Student: The target is a tautomerase enzyme from Actinomycetes.

Target sequence: MPMIDLYIPEGALSPEAERDLAERITTLMLKAEGAWPADEDVLAGSWALVHHTQIYAGGAPAAEPRYRVDAFAPQGLITEAVLDAEGPDHPRDPSRVFVFPLEIPERRWGWGGRLIGLEDVLTIVTGDAEQARETARERLAGLGR

Starting minibinder: SLPFTEEEFEEAWNWGDEDKLAEIAEALAESGVFSDSKRSALRRAIENGGFTEIYKIIKYYYRILR

Structure prediction before any mutation:
Amino acid sequence: MPMIDLYIPEGALSPEAERDLAERITTLMLKAEGAWPADEDVLAGSWALVHHTQIYAGGAPAAEPRYRVDAFAPQGLITEAVLDAEGPDHPRDPSRVFVFPLEIPERRWGWGGRLIGLEDVLTIVTGDAEQARETARERLAGLGR
Amino acid sequence: SLPFTEEEFEEAWNWGDEDKLAEIAEALAESGVFSDSKRSALRRAIENGGFTEIYKIIKYYYRILR
Repeated sequence: MPMIDLYIPEGALSPEAERDLAERITTLMLKAEGAWPADEDVLAGSWALVHHTQIYAGGAPAAEPRYRVDAFAPQGLITEAVLDAEGPDHPRDPSRVFVFPLEIPERRWGWGGRLIGLEDVLTIVTGDAEQARETARERLAGLGR
Repeated sequence: SLPFTEEEFEEAWNWGDEDKLAEIAEALAESGVFSDSKRSALRRAIENGGFTEIYKIIKYYYRILR
């Protein structure tokens, strides 16, 4: 289940551009995870948090908009998505976008009052607990766990 | 030696180049450098189209070789 944090300077994007960006990054992440097209349950668990903020660069208010995205997905595609949403009002400059491909360690995700891991996520996605257990064990072994 | 560089691998991930990532993954699966369990996990990831999983497995591989 992807978690996306978008840090957007207050007023930098129209509400429509912001909605399109959140949808685009969610789609990028689900495709990268092999979960696209996504059913309703996968979509409901795929959150994008939009944070409106003020960004200081070098200790001063940023002269041009700066963006931060926390998402474990292809950073180049995320950067392009942000710049596309910003549009032509600013020079197209990838250096104004930070992407942190942050990963949540196995069983360090609290959801529904429990710490969950890969097996729990796959059970939700597939509806097959036995297959989810086997798949999770194999994937974690491939990662040295 | 591997038929690709770490830079080529990271660039393919960076831009979501699924074809290149699959090519790299197939080369690693054929190379014999992975254990049977890692090879199986990699082939399943290739089959399912989850290139995030492919990236993580290969990244771990580079980490343990250093």

Tutor: Every structure here, and every gain, loss or tie in binding, is computed rather than measured.

Student: Which direction does binding move with T52I?

Tutor: Downward, by prediction. T52, in the binder's fourth helix, hydrogen bonds to the backbone of target A32 through both its own backbone and its hydroxyl. Isoleucine keeps the backbone bond and packs against target A32, E33 and F72, but it has no hydroxyl, which probably explains the loss.

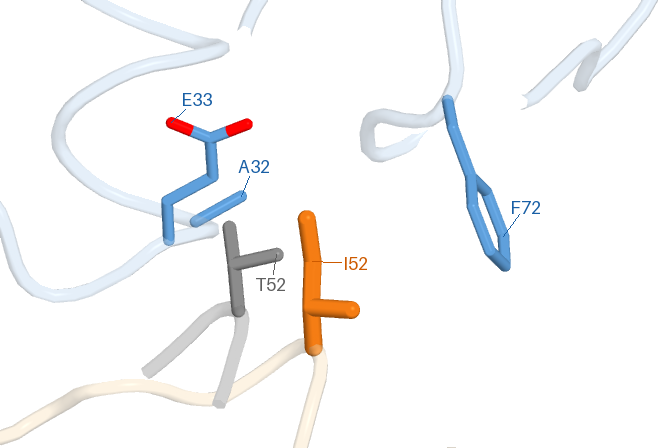
T52I beside target A32, E33 and F72, with the old side chain gray, the new one orange and target residues blue. Here and below, any dashes link polar atoms that lie close in one sampled model; the text follows the consensus of the predictions, so the two can differ.

Student: What does G50N/E53M do to the strength of the complex?

Tutor: It is predicted to strengthen it, so this variant becomes the reference. In the binder's loop, N50 rests against target E33, which glycine only grazed. In helix 4, E53 lay against target R139, whereas methionine reaches the nonpolar L143. Binder G49 also gains a backbone bond to target G34, though binder R44 loses its salt bridge to E138. Neither swap can take the credit alone.

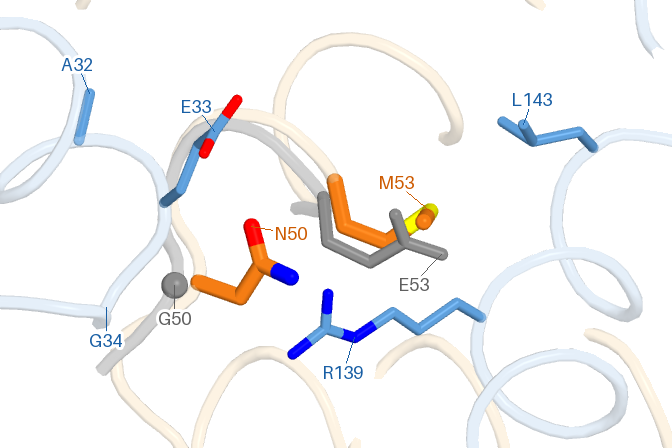
G50N/E53M with target A32, E33, G34, R139 and L143.

Student: How does Y55I change affinity for the target?

Tutor: It probably lowers it, as modelled. Y55, in helix 4, packs against target F72, and the shorter isoleucine hardly reaches that ring. Binder T52's hydroxyl bond to A32 also goes. I infer that F72 favors a large aromatic partner here.

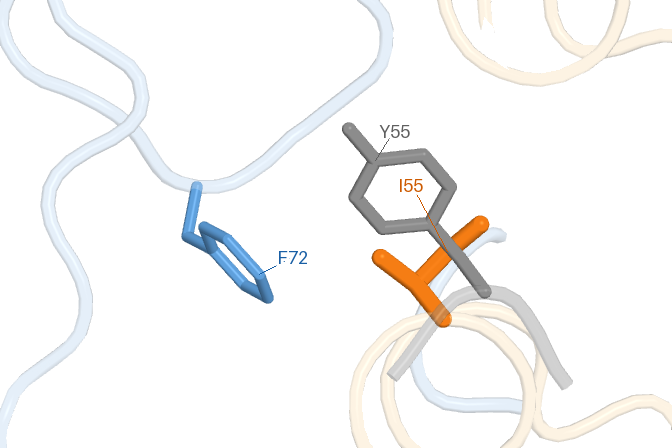
Y55I with target F72.

Student: Is W15V an upgrade over the reference for binding?

Tutor: No, it's a predicted downgrade. W15, in helix 1, spreads across target G76 and E80, while valine only brushes L77. Neighboring hydrogen bonds rearrange, but apparently nothing replaces the broad surface of the indole ring.

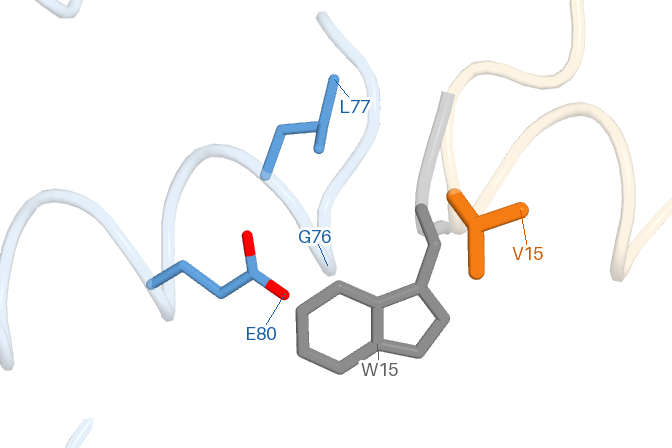
W15V with target G76, L77 and E80.

Student: How should F51I be ranked against the reference in binding?

Tutor: Above it in the predictions, so I51 is carried forward. In the reference, this helix 4 residue holds target A32 only by a backbone hydrogen bond. Isoleucine keeps that and adds packing on A32, perhaps because a compact side chain fits better. Binder N50 gains a bond to the backbone of target E33, while G49 loses its bond to G34.

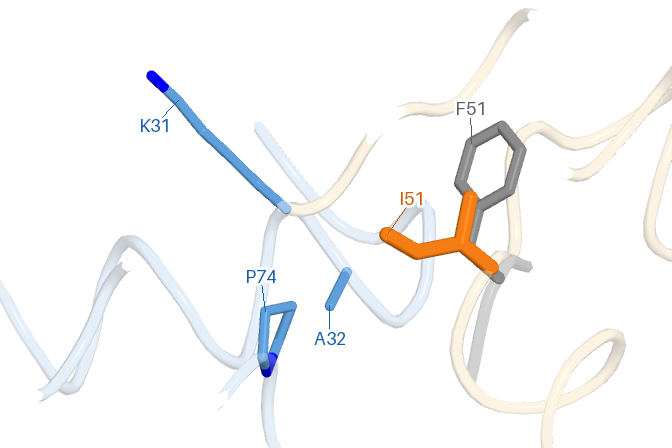
F51I with target K31, A32 and P74.

Student: Which way does binding move with M53S?

Tutor: Nowhere; the prediction stays flat, and M53 remains. Methionine now lies against target R139 and L143, whereas serine makes no lasting contact. That packing therefore seems to contribute little.

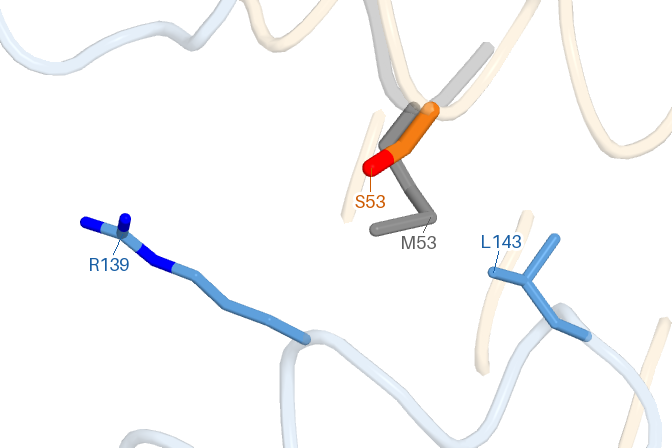
M53S with target R139 and L143.

Student: What does K56H do to the strength of the complex?

Tutor: It is expected to weaken it. K56, in helix 4, runs along target F72 and L143 and forms a salt bridge with E103. Histidine still touches F72, but loses L143 and offers E103 only a hydrogen bond. Being shorter and mostly uncharged, it likely suits that acid less well.

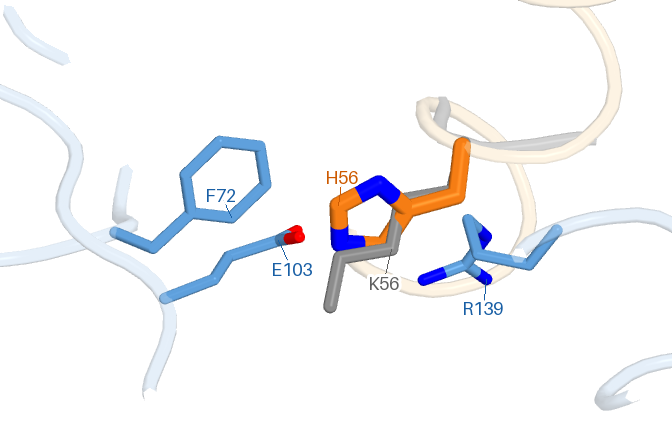
K56H, with the old binder laid onto the new pose, near target F72, E103 and R139.

Student: How does G49K/N50S change affinity?

Tutor: Predicted affinity is about unchanged, so the reference stands. At loop position 49, lysine skims target K31, A32 and G34 just as glycine does. S50 gives up asparagine's packing on target E33 but preserves the hydrogen bond to its backbone, which may be the part that matters.

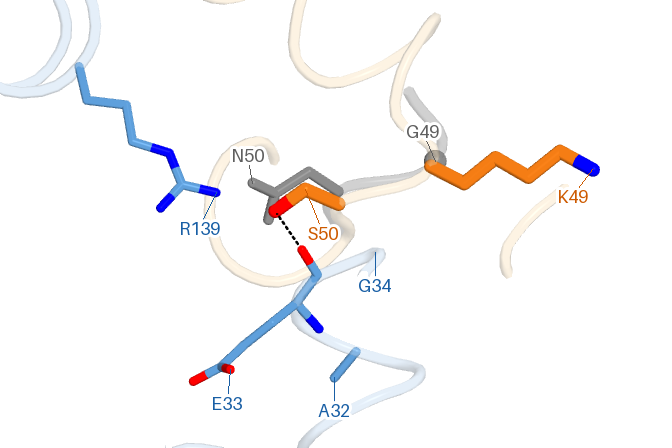
G49K/N50S with target A32, E33, G34 and R139.

Student: Is M53W an upgrade for binding?

Tutor: No, it's computed as a sideways move. Tryptophan keeps methionine's contacts with target R139 and L143 and extends to L118. Since serine also ties, position 53 appears tolerant of size, with no reward for extra bulk.

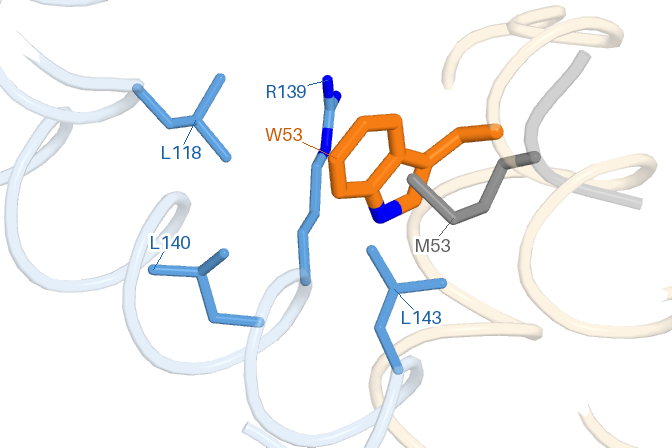
M53W with target L118, R139, L140 and L143.

Student: Where does N48E rank against the reference?

Tutor: Above it in predicted binding, and it becomes the new reference. N48, in helix 3, has only a glancing contact with target G34. Glutamate forms a salt bridge with target R139, and binder S40 gains a hydrogen bond to E138. That bond also appears with M53W, without benefit, so the charge pair is the likelier cause.

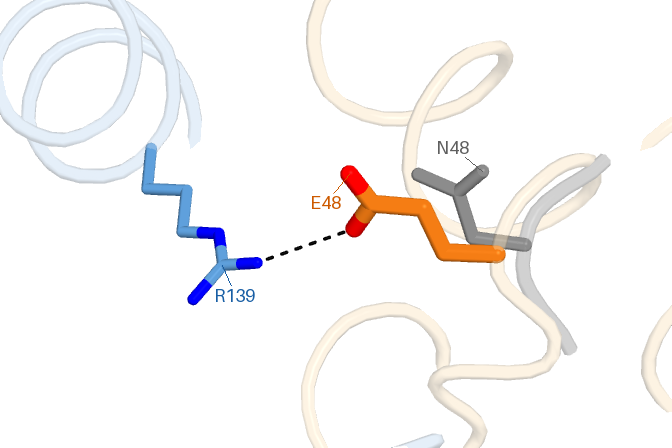
N48E with target R139.

Student: Which direction does binding move with A41K/Y60F?

Tutor: Downward, in the model. A41, in helix 3, sits against target E138, while lysine puts a positive charge near target R145. Binder K38, S40 and R44 lose contacts along that stretch too. Position 60, in helix 4, has no persistent contact with either ring. Repulsion and crowding at 41 are plausible, though the swaps are not separated.

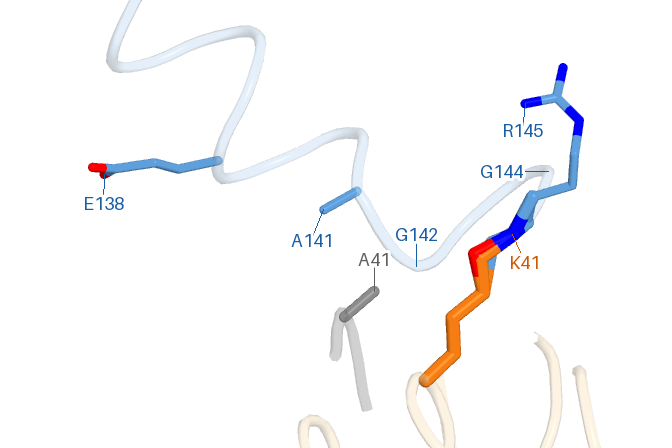
A41K with target E138, A141, G142, G144 and R145.

Student: What does I51L/T52M do to the strength of the complex?

Tutor: It weakens it greatly, by prediction. Leucine makes the same contacts with target A32 as isoleucine. Methionine keeps its backbone bond, but lacks threonine's hydroxyl bond to A32 and packs on target E33 instead of F72. The echo of T52I points to position 52, although leucine may contribute.

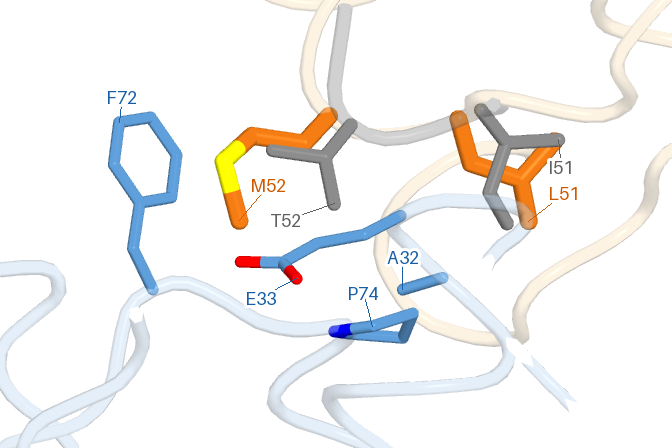
I51L/T52M with target A32, E33, F72 and P74.

Student: How does W13L/M53Y change affinity?

Tutor: It lowers predicted affinity sharply. W13, in helix 1, covers target F72, A73 and P74, whereas leucine scarcely meets P74. Y53 retains methionine's packing and adds a hydrogen bond to the backbone of target R139. Given how tolerant 53 is elsewhere, I suspect the missing tryptophan, though no variant isolates it.

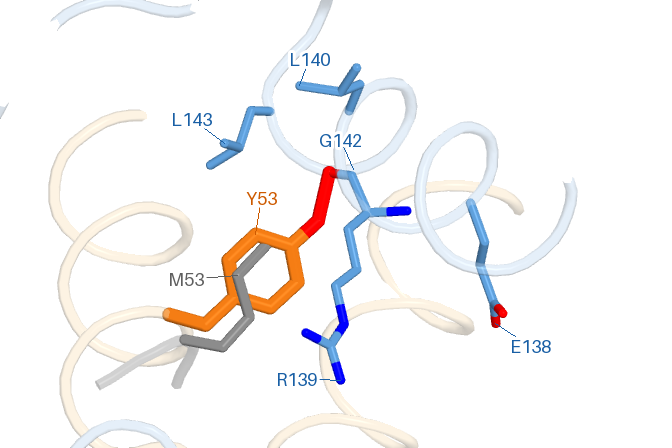
M53Y with target E138, R139, L140, G142 and L143.

Student: Is K38Q an upgrade for binding?

Tutor: No, the prediction is a sideways move, and K38 stays. Lysine and glutamine both lean from helix 3 onto target G142. With no salt bridge to lose, the charge seems dispensable.

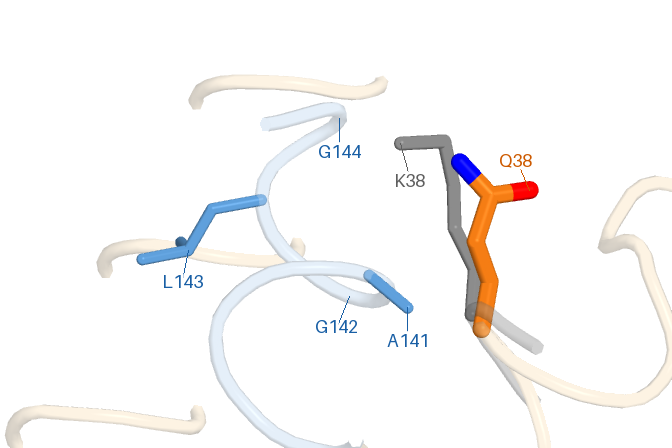
K38Q with target A141, G142, L143 and G144.

Student: How should I57V be ranked?

Tutor: Level with the reference in computed binding, so it is not kept. Either side chain, in helix 4, makes only faint contact with target G142 and L143, so trimming it presumably costs little. Binder S37 picks up contacts with target A141, without evident gain.

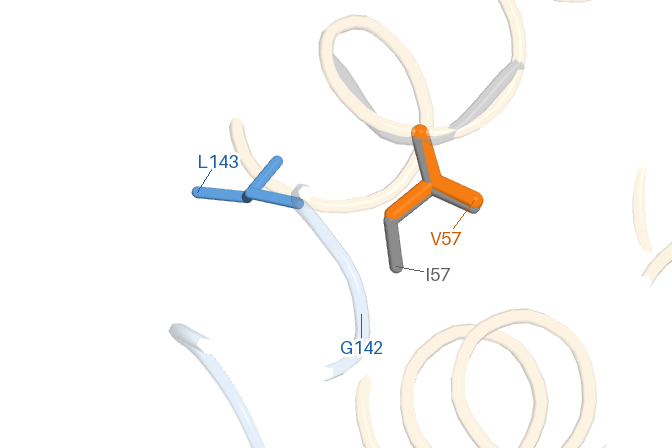
I57V with target G142 and L143.

Student: Which way does binding move with N14P/E48I?

Tutor: Steeply downward, as predicted. In helix 1, proline preserves asparagine's packing on target Q75 and the backbone bonds to G76 and L77. Isoleucine at 48 gives up the salt bridge to target R139, and binder S40 loses its bond to E138. The lost charge pair fits the N48E result, but proline could also strain the helix, so the blame cannot be divided.

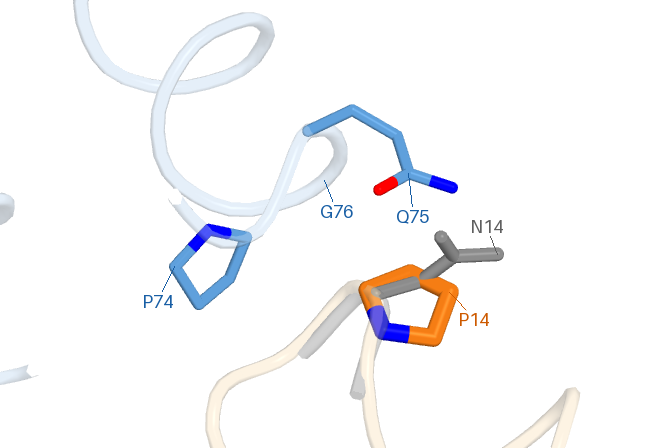
N14P with target P74, Q75 and G76.

Student: Which design is best overall?

Tutor: The one carrying N48E/G50N/F51I/E53M. It is predicted to bind far better than the start, with a confidently modelled interface.

Final sequence: SLPFTEEEFEEAWNWGDEDKLAEIAEALAESGVFSDSKRSALRRAIEEGNITMIYKIIKYYYRILR

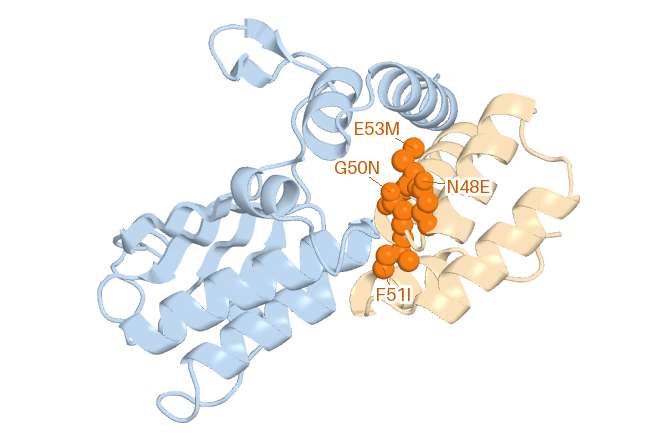
The whole final complex, with the target pale blue, the binder pale orange and side chains that differ from the start as orange spheres.

Student: What does this target want from a binder?

Tutor: The predictions favor large aromatics over the target's F72 to E80 stretch: binder W15, Y55 and probably W13. At target A32, they favor a compact isoleucine at 51 and threonine at 52, whose hydroxyl bonds to the backbone. Next door, a small polar residue at 50 can bond to the backbone of target E33. They also favor complementary charges, with binder E48 facing R139 and K56 facing E103.

Binder positions 38, 49, 53 and 57 look more forgiving. The changes to avoid are shrinking those aromatics, putting a nonpolar residue at 52, removing either charge at 48 or 56 and, less certainly, placing a lysine at 41 near target R145.